# Designing a minibinder against a Burkholderia type VI secretion protein

The target, a Burkholderia type VI secretion protein or one domain of it: MKGRSSLVVCLGLVLLGMSGCSSTSTSTSPTQSAARAAVDGARAAYAAGDYGRTIAILGRAREIDGADVDTQVAAHKLLAFSYCVTNRVATCRAEFSKILDLNPRFELSPAEKGHPIWGPAFETARRRHASAS

The starting 90-residue minibinder: SRFRREFERLLRRSRGRPSSREVRRFFRRRFGRRVSEEDLDEAIRLWERLKRWQRRQERRGLSEEEREQIFEFLLQFGLSIYLRLRQRRS

This is the structural model for those sequences.
């Protein structure tokens, strides 16, 4: 469901006076907008099962490096899943490592946990990341 | 893709729980003799691990959204097997 927009909730709260919502996202840069568009396009390709196109879109989208953490994590998650599904397991683990560099508390969702293809890759990346820190 | 539609039909007819025999037959039909019995055996072992994972998810009690997500993961896993077999085809 699409009823999860935090922006709508923040705007509703601001109607009471002084704004405390510093992250209302009114400061969307061109880089952030382009990165979100790339992730959205990659997500559509991923949903269609076009993992090669998913990888190509995200591999060419240099703007993702300048985007917020959530956008970067979303991009690398799509890459990780796409690489793992196409049997490029070492590259998949590298993408999970990048996610853990950005957010050390990142976890796969309950439905994603233990999945036979990417579950082991994520656990190996988590172990290696913990050891290297 | 044609593979995705055909595999999705298999999943829907089996209510998301095709037997290993059905899955084996499905992949053998698409690859014929260009894929070895050993490669098919490996593919079926991977599918059986997926079935165990699926049963674990189902024991949690699933929302409608979670059921749809798990169905998509079954499709994606079938696609992964297809790509692995295609790489080994000669």
């Amino acid at each position: 469901m699409k009823g999860r927009s935090s922006l709508v909730v923040c705007l509703g709260l601001v109607l009471l006076g002084m704004s405390g919502c510093s992250s209302t996202s009114t400061s969307t840069s061109p880089t952030q907008s382009a990165a979100r568009a790339a992730v959205d396009g990659a997500r559509a390709a991923y949903a269609a099962g076009d993992y090669g196109r998913t990888i190509a879109i995200l591999g060419r989208a240099r703007e993702i490096d300048g985007a917020d953490v959530d956008t970067q994590v979303a991009a690398h998650k799509l890459l990780a899943f796409s690489y793992c599904v196409t049997n490029r397991v070492a590259t998949c683990r590298a993408e999970f490592s990048k996610i853990l560099d950005l957010n050390p508390r990142f976890e796969l969702s309950p439905a994603e946990k233990g999945h036979p293809i990417w579950g082991p890759a994520f656990e190996t990346a988590r172990r290696r990341h913990a050891s290297a820190s | 893709s044609r593979f995705r539609r055909e595999f999705e039909r298999l999943l829907r007819r089996s209510r998301g729980r095709p037997s290993s025999r059905e899955v084996r037959r499905f992949f053998r039909r698409r690859f014929g003799r260009r894929v070895s019995e050993e490669d098919l055996d490996e593919a079926i072992r991977l599918w059986e691990r997926l079935k165990r994972w699926q049963r674990r998810q189902e024991r949690r009690g699933l929302s409608e959204e979670e059921r749809e997500q798990i169905f998509e993961f079954l499709l994606q896993f079938g696609l992964s097997i297809y790509l692995r077999l295609r790489q080994r085809r000669s």

The binder's third and fourth helices faced a site with two parts: the target's P110–W118 loop, and a patch formed by its helical Y46 and V85 and neighboring N87. All structures and outcomes here came from computation, not from experiment. Each trial was built on the best design so far, called the incumbent, and every swap refers to the binder.

## Trial 1: R84Y

R84, on helix 4, hydrogen-bonded to and rested against target N87. Tyrosine was predicted to diminish binding. The variant had no reliable pose, but a rigid ring may have been unable to replace arginine's flexible polar reach.

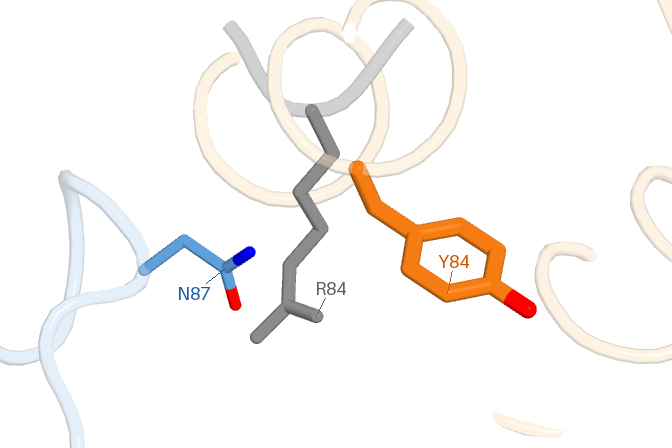
R84Y beside target N87, with the old side chain in gray, the new one in orange and target residues in blue. Each close-up shows one of several predicted models, with close polar atoms joined by dashes; the description keeps to bonds found in a majority of the models.

## Trial 2: R60P/F77H

R60, on helix 3, touched target P110, while F77, on helix 4, covered target H115, P116 and I117. The pair was strongly disfavored by the calculation, and no dependable complex emerged. Proline could have disrupted the helix, or histidine could have been too polar for the P116–I117 surface.

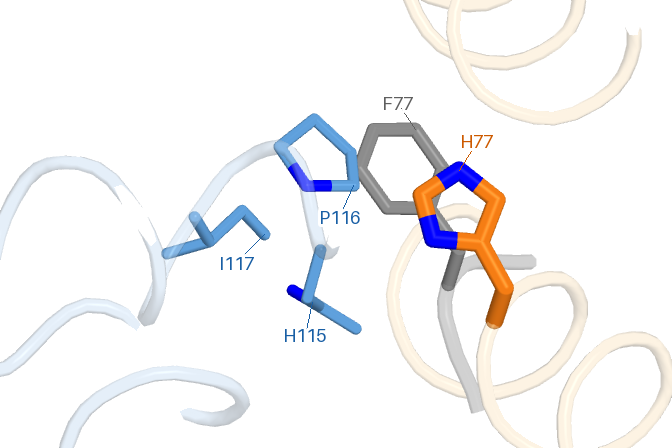
F77H with target H115, P116 and I117.

## Trial 3: R56T/F73Y/Q76W

R56 grazed target G114, F73 lay against target A111, E112, H115 and W118, and Q76 hydrogen-bonded to target Y46. Predicted affinity was much lower. The binder's placement became uncertain, perhaps because two larger side chains crowded helix 4 against the target.

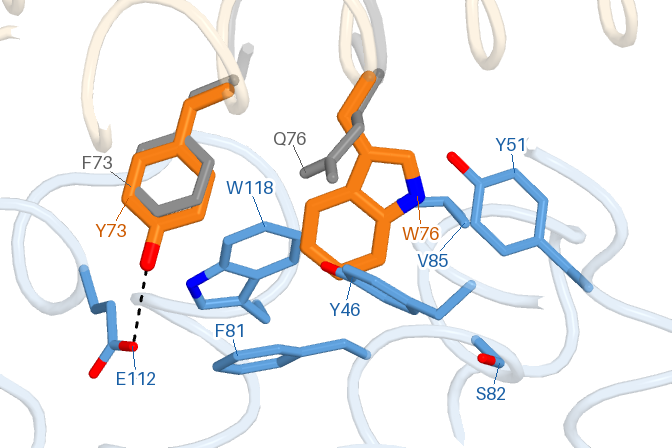
Q76W and F73Y among target Y46, Y51, V85, E112 and W118.

## Trial 4: Q69V/Q76V/S80V

Along helix 4, Q69 touched target A111, Q76 bonded to target Y46, and S80 bonded to the backbone of target V85. This variant was predicted to bind far worse and could not be positioned reliably. Valine offers no side-chain hydrogen bonds and is a poor helix former, and either property may have mattered.

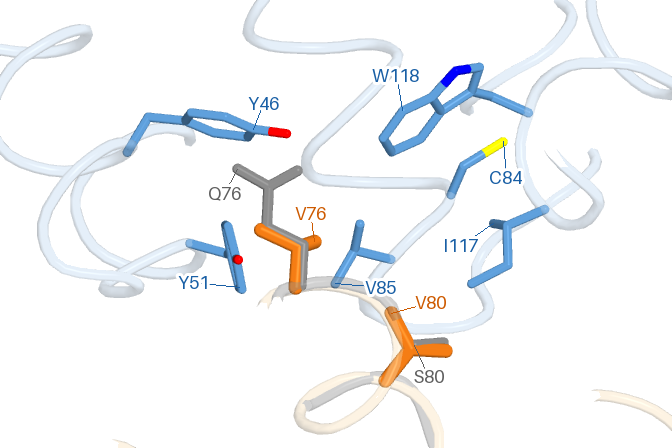
Q76V and S80V, overlaid on the incumbent's pose, near target Y46, Y51, V85 and I117.

## Trial 5: Q76D/F77M

Q76 hydrogen-bonded to target Y46, and F77 covered target H115 through I117. Together the swaps were predicted to boost binding greatly, and the variant became the incumbent.

D76 bonded to both target Y46 and Y51 and touched target V85, while M77 kept contact with target P116 and I117. A carboxylate can accept hydrogen bonds from neighboring tyrosine hydroxyls, and flexible methionine can mold to a nonpolar surface. Either could have contributed.

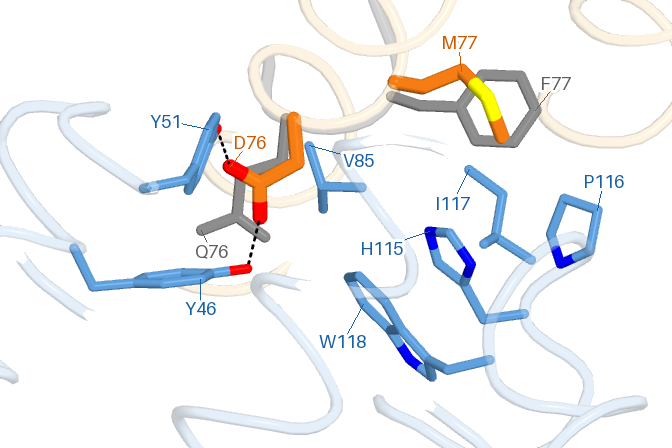
Q76D and F77M with target Y46, Y51, V85, P116 and I117.

## Trial 6: E72Q

E72, on helix 4, had no lasting contact with the target. With glutamine, predicted affinity was much higher, and the swap was carried forward.

Q72 only brushed target Y46 and A47, too little to explain the gain directly. Elsewhere, Q57 bonded to the backbone of target P110, the F73 backbone bonded to target H115, and S80 reached target I117. Removing a negative charge one turn from D76 may have let the helix settle more closely.

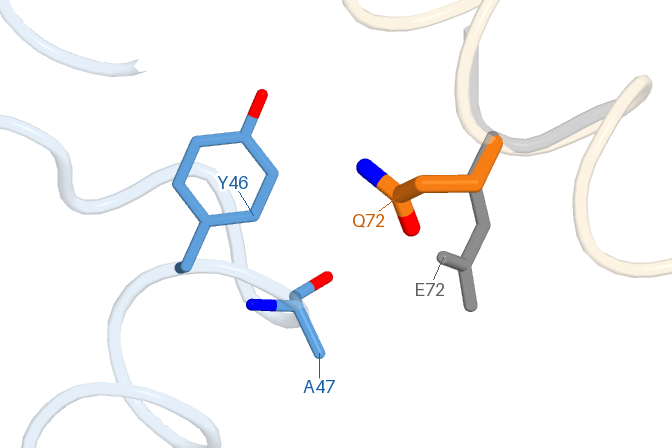
E72Q beside target Y46 and A47.

## Trial 7: F73P/S80L/L83Q

F73 lay on the target loop with its backbone bonded to H115, S80 bonded to the target V85 backbone, and L83 touched target T86. The calculation strongly disfavored the combination.

P73 lost steady contact, L80 touched target N87 and I117 without the hydrogen bond, and Q83 only skimmed the surface. Proline lacks a backbone NH and may also have bent the helix, though its effect was not isolated.

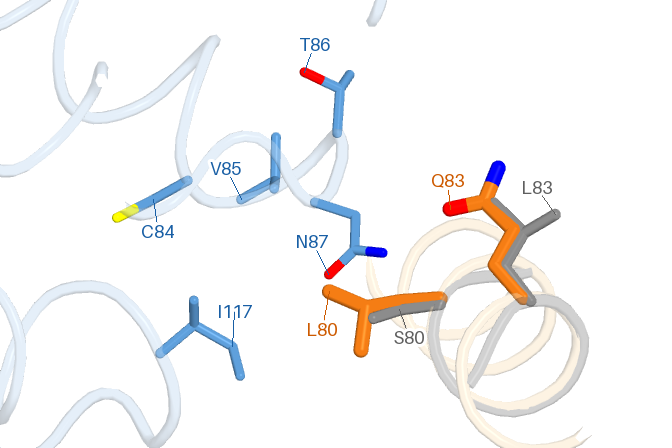
S80L and L83Q near target V85, T86, N87 and I117, with the old binder overlaid on the new pose.

## Trial 8: L50F/D76V/L79M

L50, on helix 3, rested on target H115 and P116, D76 bonded to target Y46 and Y51, and L79 touched that same Y51. The swaps were predicted to diminish binding sharply.

F50 and M79 kept their predecessors' partners, but V76 touched only target V85 and W118. Losing the tyrosine hydrogen bonds was a likely cause.

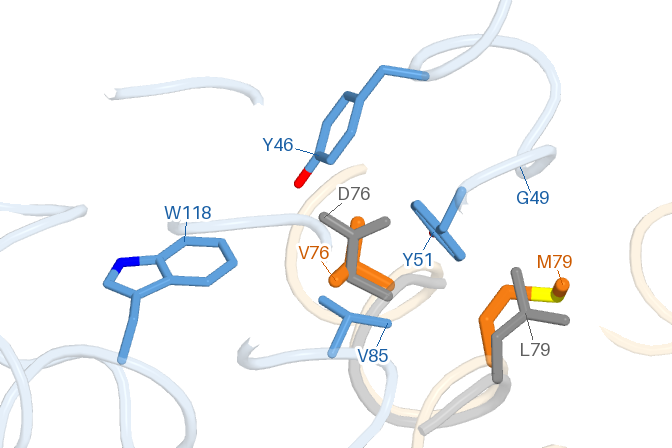
D76V and L79M with target Y46, Y51, V85 and W118.

## Trial 9: D76S

This swap changed only D76, the partner of target Y46 and Y51. Serine was predicted to bind far worse.

S76 touched target V85 and bonded to target H115, but left both tyrosines. Polarity alone was apparently insufficient: the site seemed to need aspartate's reach and charge.

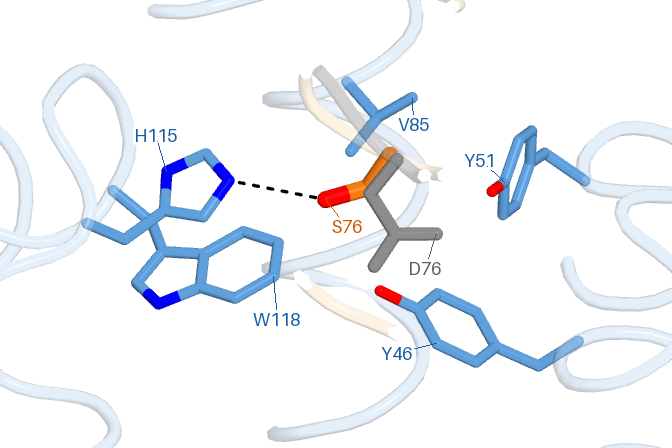
D76S among target Y46, Y51, V85, H115 and W118.

## Trial 10: W53F

W53, on helix 3, covered target G114, H115 and P116 and hydrogen-bonded to the target K113 backbone. Predicted affinity was much lower with phenylalanine.

F53 covered the same residues but lost the bond, and nearby binder contacts with target A111 and H115 lapsed. Tryptophan's indole NH and broader ring probably helped hold the loop in register.

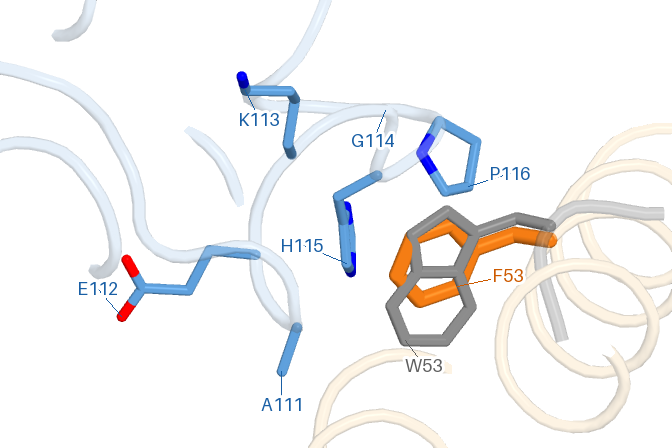
W53F against target K113, G114, H115 and P116.

## Trial 11: Q57E/R84Q

Q57, on helix 3, bonded to the target P110 backbone, and R84 bonded to target N87. The pair was heavily disfavored by the calculation.

E57 merely grazed target P110 and A111, and Q84 just reached target V85. Both hydrogen bonds disappeared, plausibly because glutamate cannot donate to a backbone carbonyl and glutamine is shorter than arginine.

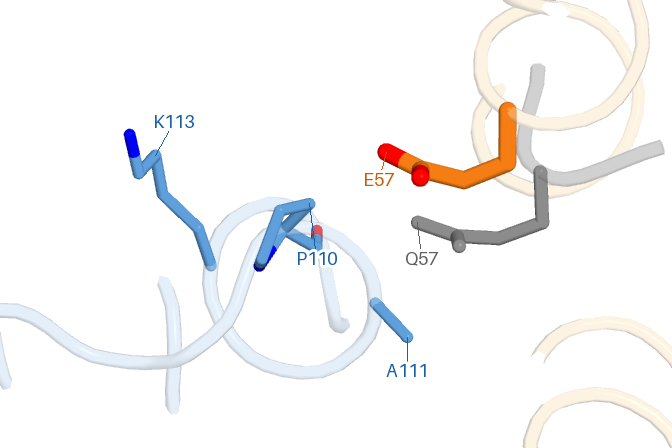
Q57E near target P110, A111 and K113.

## Trial 12: Q72R/F73S/L74Q

Q72 brushed target Y46 and A47, F73 lay on the loop around target H115, and L74 made no steady contact. The variant was predicted to bind worse.

R72 bonded to target Y51 and the backbones of Y46 and A47, while S73 retained only target H115. However, binder R4 lost its bond to target A47 and its packing on A48. The new arginine may have displaced an existing contact, and L74Q may have weakened the binder's own packing.

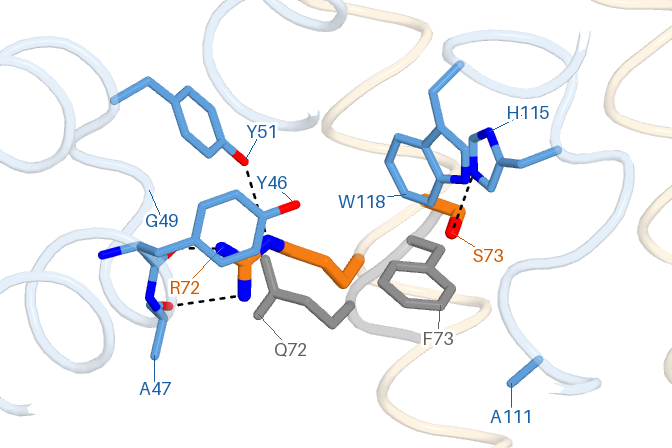
F73S and Q72R with target Y46, A47, Y51 and H115.

## Trial 13: R4E/L50F/L79E

R4, on helix 1, bonded to the backbones of target A47 and A48. L50 touched target H115 and P116, and L79 touched target Y51. Predicted affinity fell steeply, and no trustworthy pose remained. The glutamates may have been poor partners for backbone carbonyls and a tyrosine ring, and E79 also put another negative charge near binder D76.

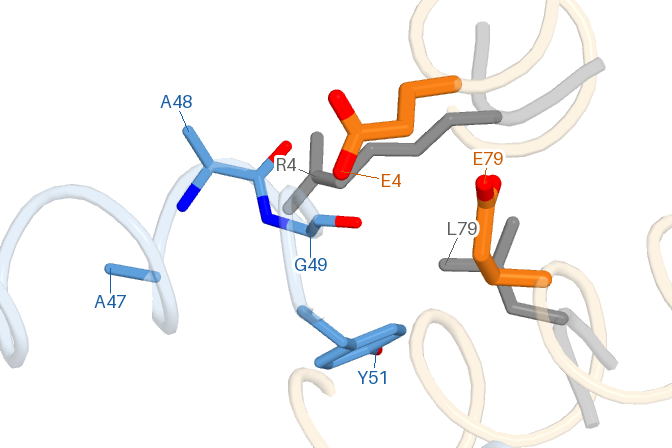
R4E and L79E near target A47, A48, G49 and Y51.

## Trial 14: R4F/W53F/Q69E

R4 bonded to the target backbone at A47 and A48, W53 bonded to it at K113, and Q69 touched target A111. These swaps were predicted to diminish binding greatly.

F4 lay on target A48 and G49, F53 touched only target A111 and G114, and E69 sat near the like-charged target E112. W53F had already been costly alone, and repulsion may have added to the penalty.

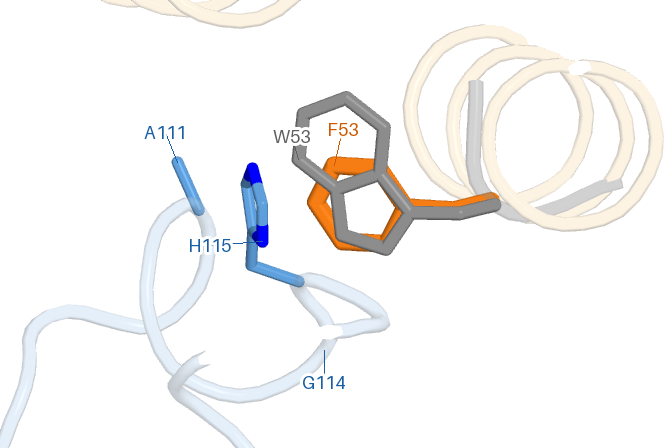
W53F with target A111, G114 and H115, with the old binder overlaid on the new pose.

## Trial 15: E8K/F73G/L79F

E8, on helix 1, had no steady contact, F73 lay against target A111, E112, H115 and W118, and L79 touched target Y51. The calculation favored this set, which became the incumbent.

K8 stayed clear of the target, G73 kept the backbone bond to target H115, and F79 lay on target Y51. Q72 now packed against target Y46, and D76 against target W118. Removing one ring may have let helix 4 approach more closely while the added ring suited the tyrosine, but no swap could be credited alone.

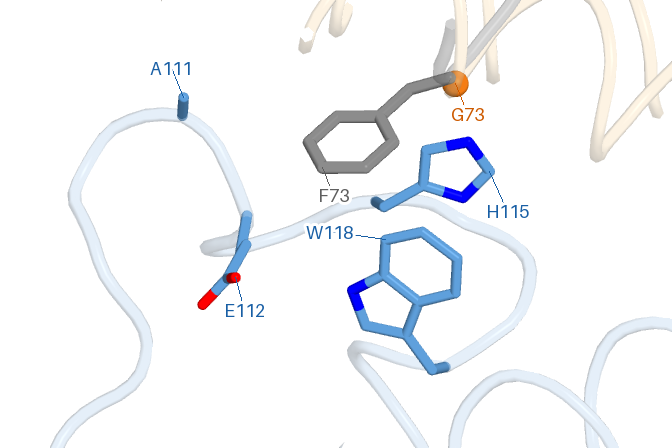
F73G beside target A111, E112, H115 and W118.

## Trial 16: R4F

R4 bonded to the backbones of target A47 and A48 and touched A48 and G49. Predicted affinity was essentially unchanged, so the incumbent kept its arginine.

F4 preserved the packing without the bonds, while Q72 gained a bond to the target Y46 backbone. The arginine's hydrogen bonds therefore seemed replaceable.

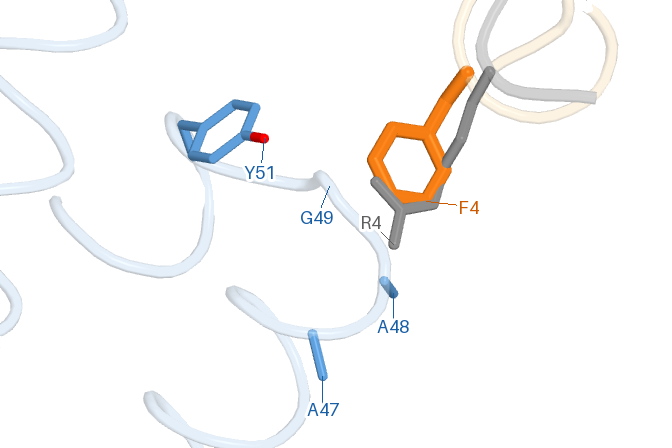
R4F near target A47, A48, G49 and Y51.

## Trial 17: R49K/L50Y

On helix 3, R49 touched target P116, and L50 touched target H115 and P116. The pair was predicted to bind worse.

Both replacements kept those partners, but Q57 lost its bond to target P110, and the S80 backbone its bond to target N87. The local contacts did not explain the decline, although a bulkier residue at 50 may have shifted the binder.

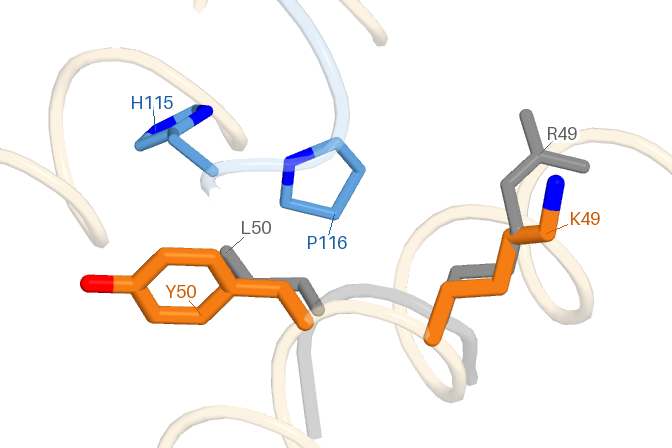
L50Y and R49K against target H115 and P116.

## Trial 18: Q69L/D76L/M77I

Q69 touched target A111, D76 bonded to target Y46 and Y51, and M77 covered target H115 through I117. The variant was strongly disfavored by the calculation and had no convincing pose. Leucine could not replace aspartate's hydrogen bonds, a likely liability given the earlier swaps at 76.

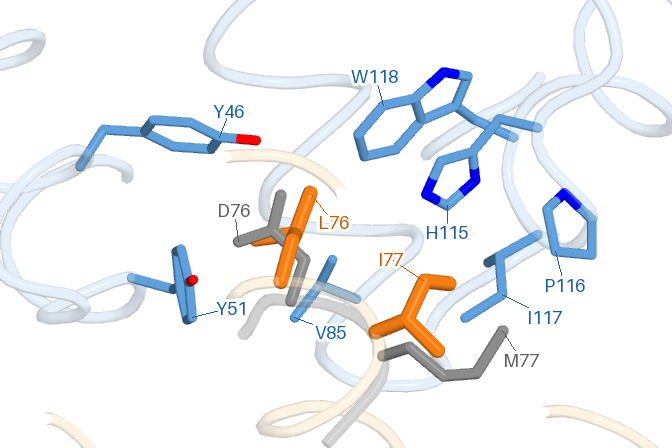
D76L and M77I among target Y46, Y51, H115, P116 and I117.

## Trial 19: Q57W

Q57 bonded to the target P110 backbone and touched target A111. Tryptophan was predicted to diminish binding.

W57 packed on both residues but lost the bond, while R60 left target P110 and I70 left target A111. The large ring probably crowded its neighbors away from the loop.

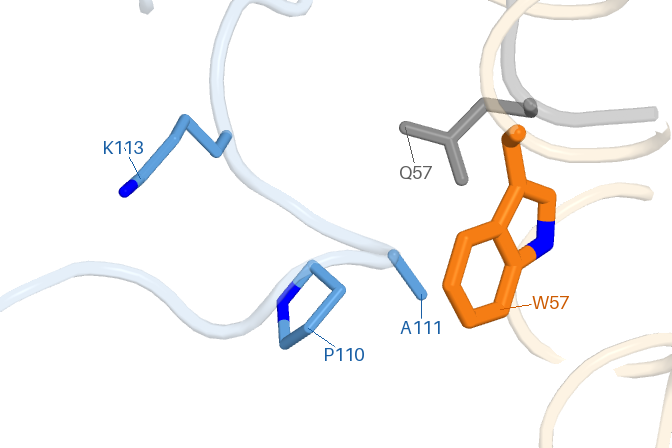
Q57W beside target P110, A111 and K113.

## The final design and what the target wants

The best design came from trial 15 and carried E8K/E72Q/F73G/Q76D/F77M/L79F. It was predicted to bind far better than the start, with a confidently modelled interface.

Its sequence: SRFRREFKRLLRRSRGRPSSREVRRFFRRRFGRRVSEEDLDEAIRLWERLKRWQRRQERRGLSEEEREQIFQGLLDMGFSIYLRLRQRRS

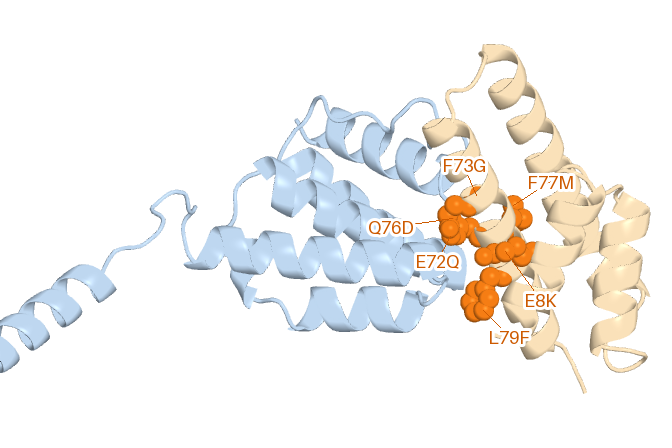
The final complex, with the target in pale blue, the binder in pale orange and side chains that differ from the start as orange spheres.

The predictions favored a binder that pairs well-placed hydrogen bonds with close packing. The clearest preferences were aspartate at 76 for target Y46 and Y51, tryptophan at 53 for the target K113–P116 stretch, and neutral glutamine over glutamate at 72. Q57, reaching the target P110 backbone, and R84, reaching target N87, were also worth keeping.

Evidence from combined swaps supported L50 and M77 on the target surface around P116, F79 on target Y51, and a small polar S80 beside target V85. Position 73 could do without a side chain while its backbone still bonded to target H115, and position 4 accepted arginine or phenylalanine.

The calculations argued against serine or hydrophobic residues at 76, a smaller ring at 53 and a bulky one at 57. Less directly, they also disfavored aromatics at 50, prolines in the contact helices, and glutamates facing target backbone carbonyls, the Y51 ring or E112.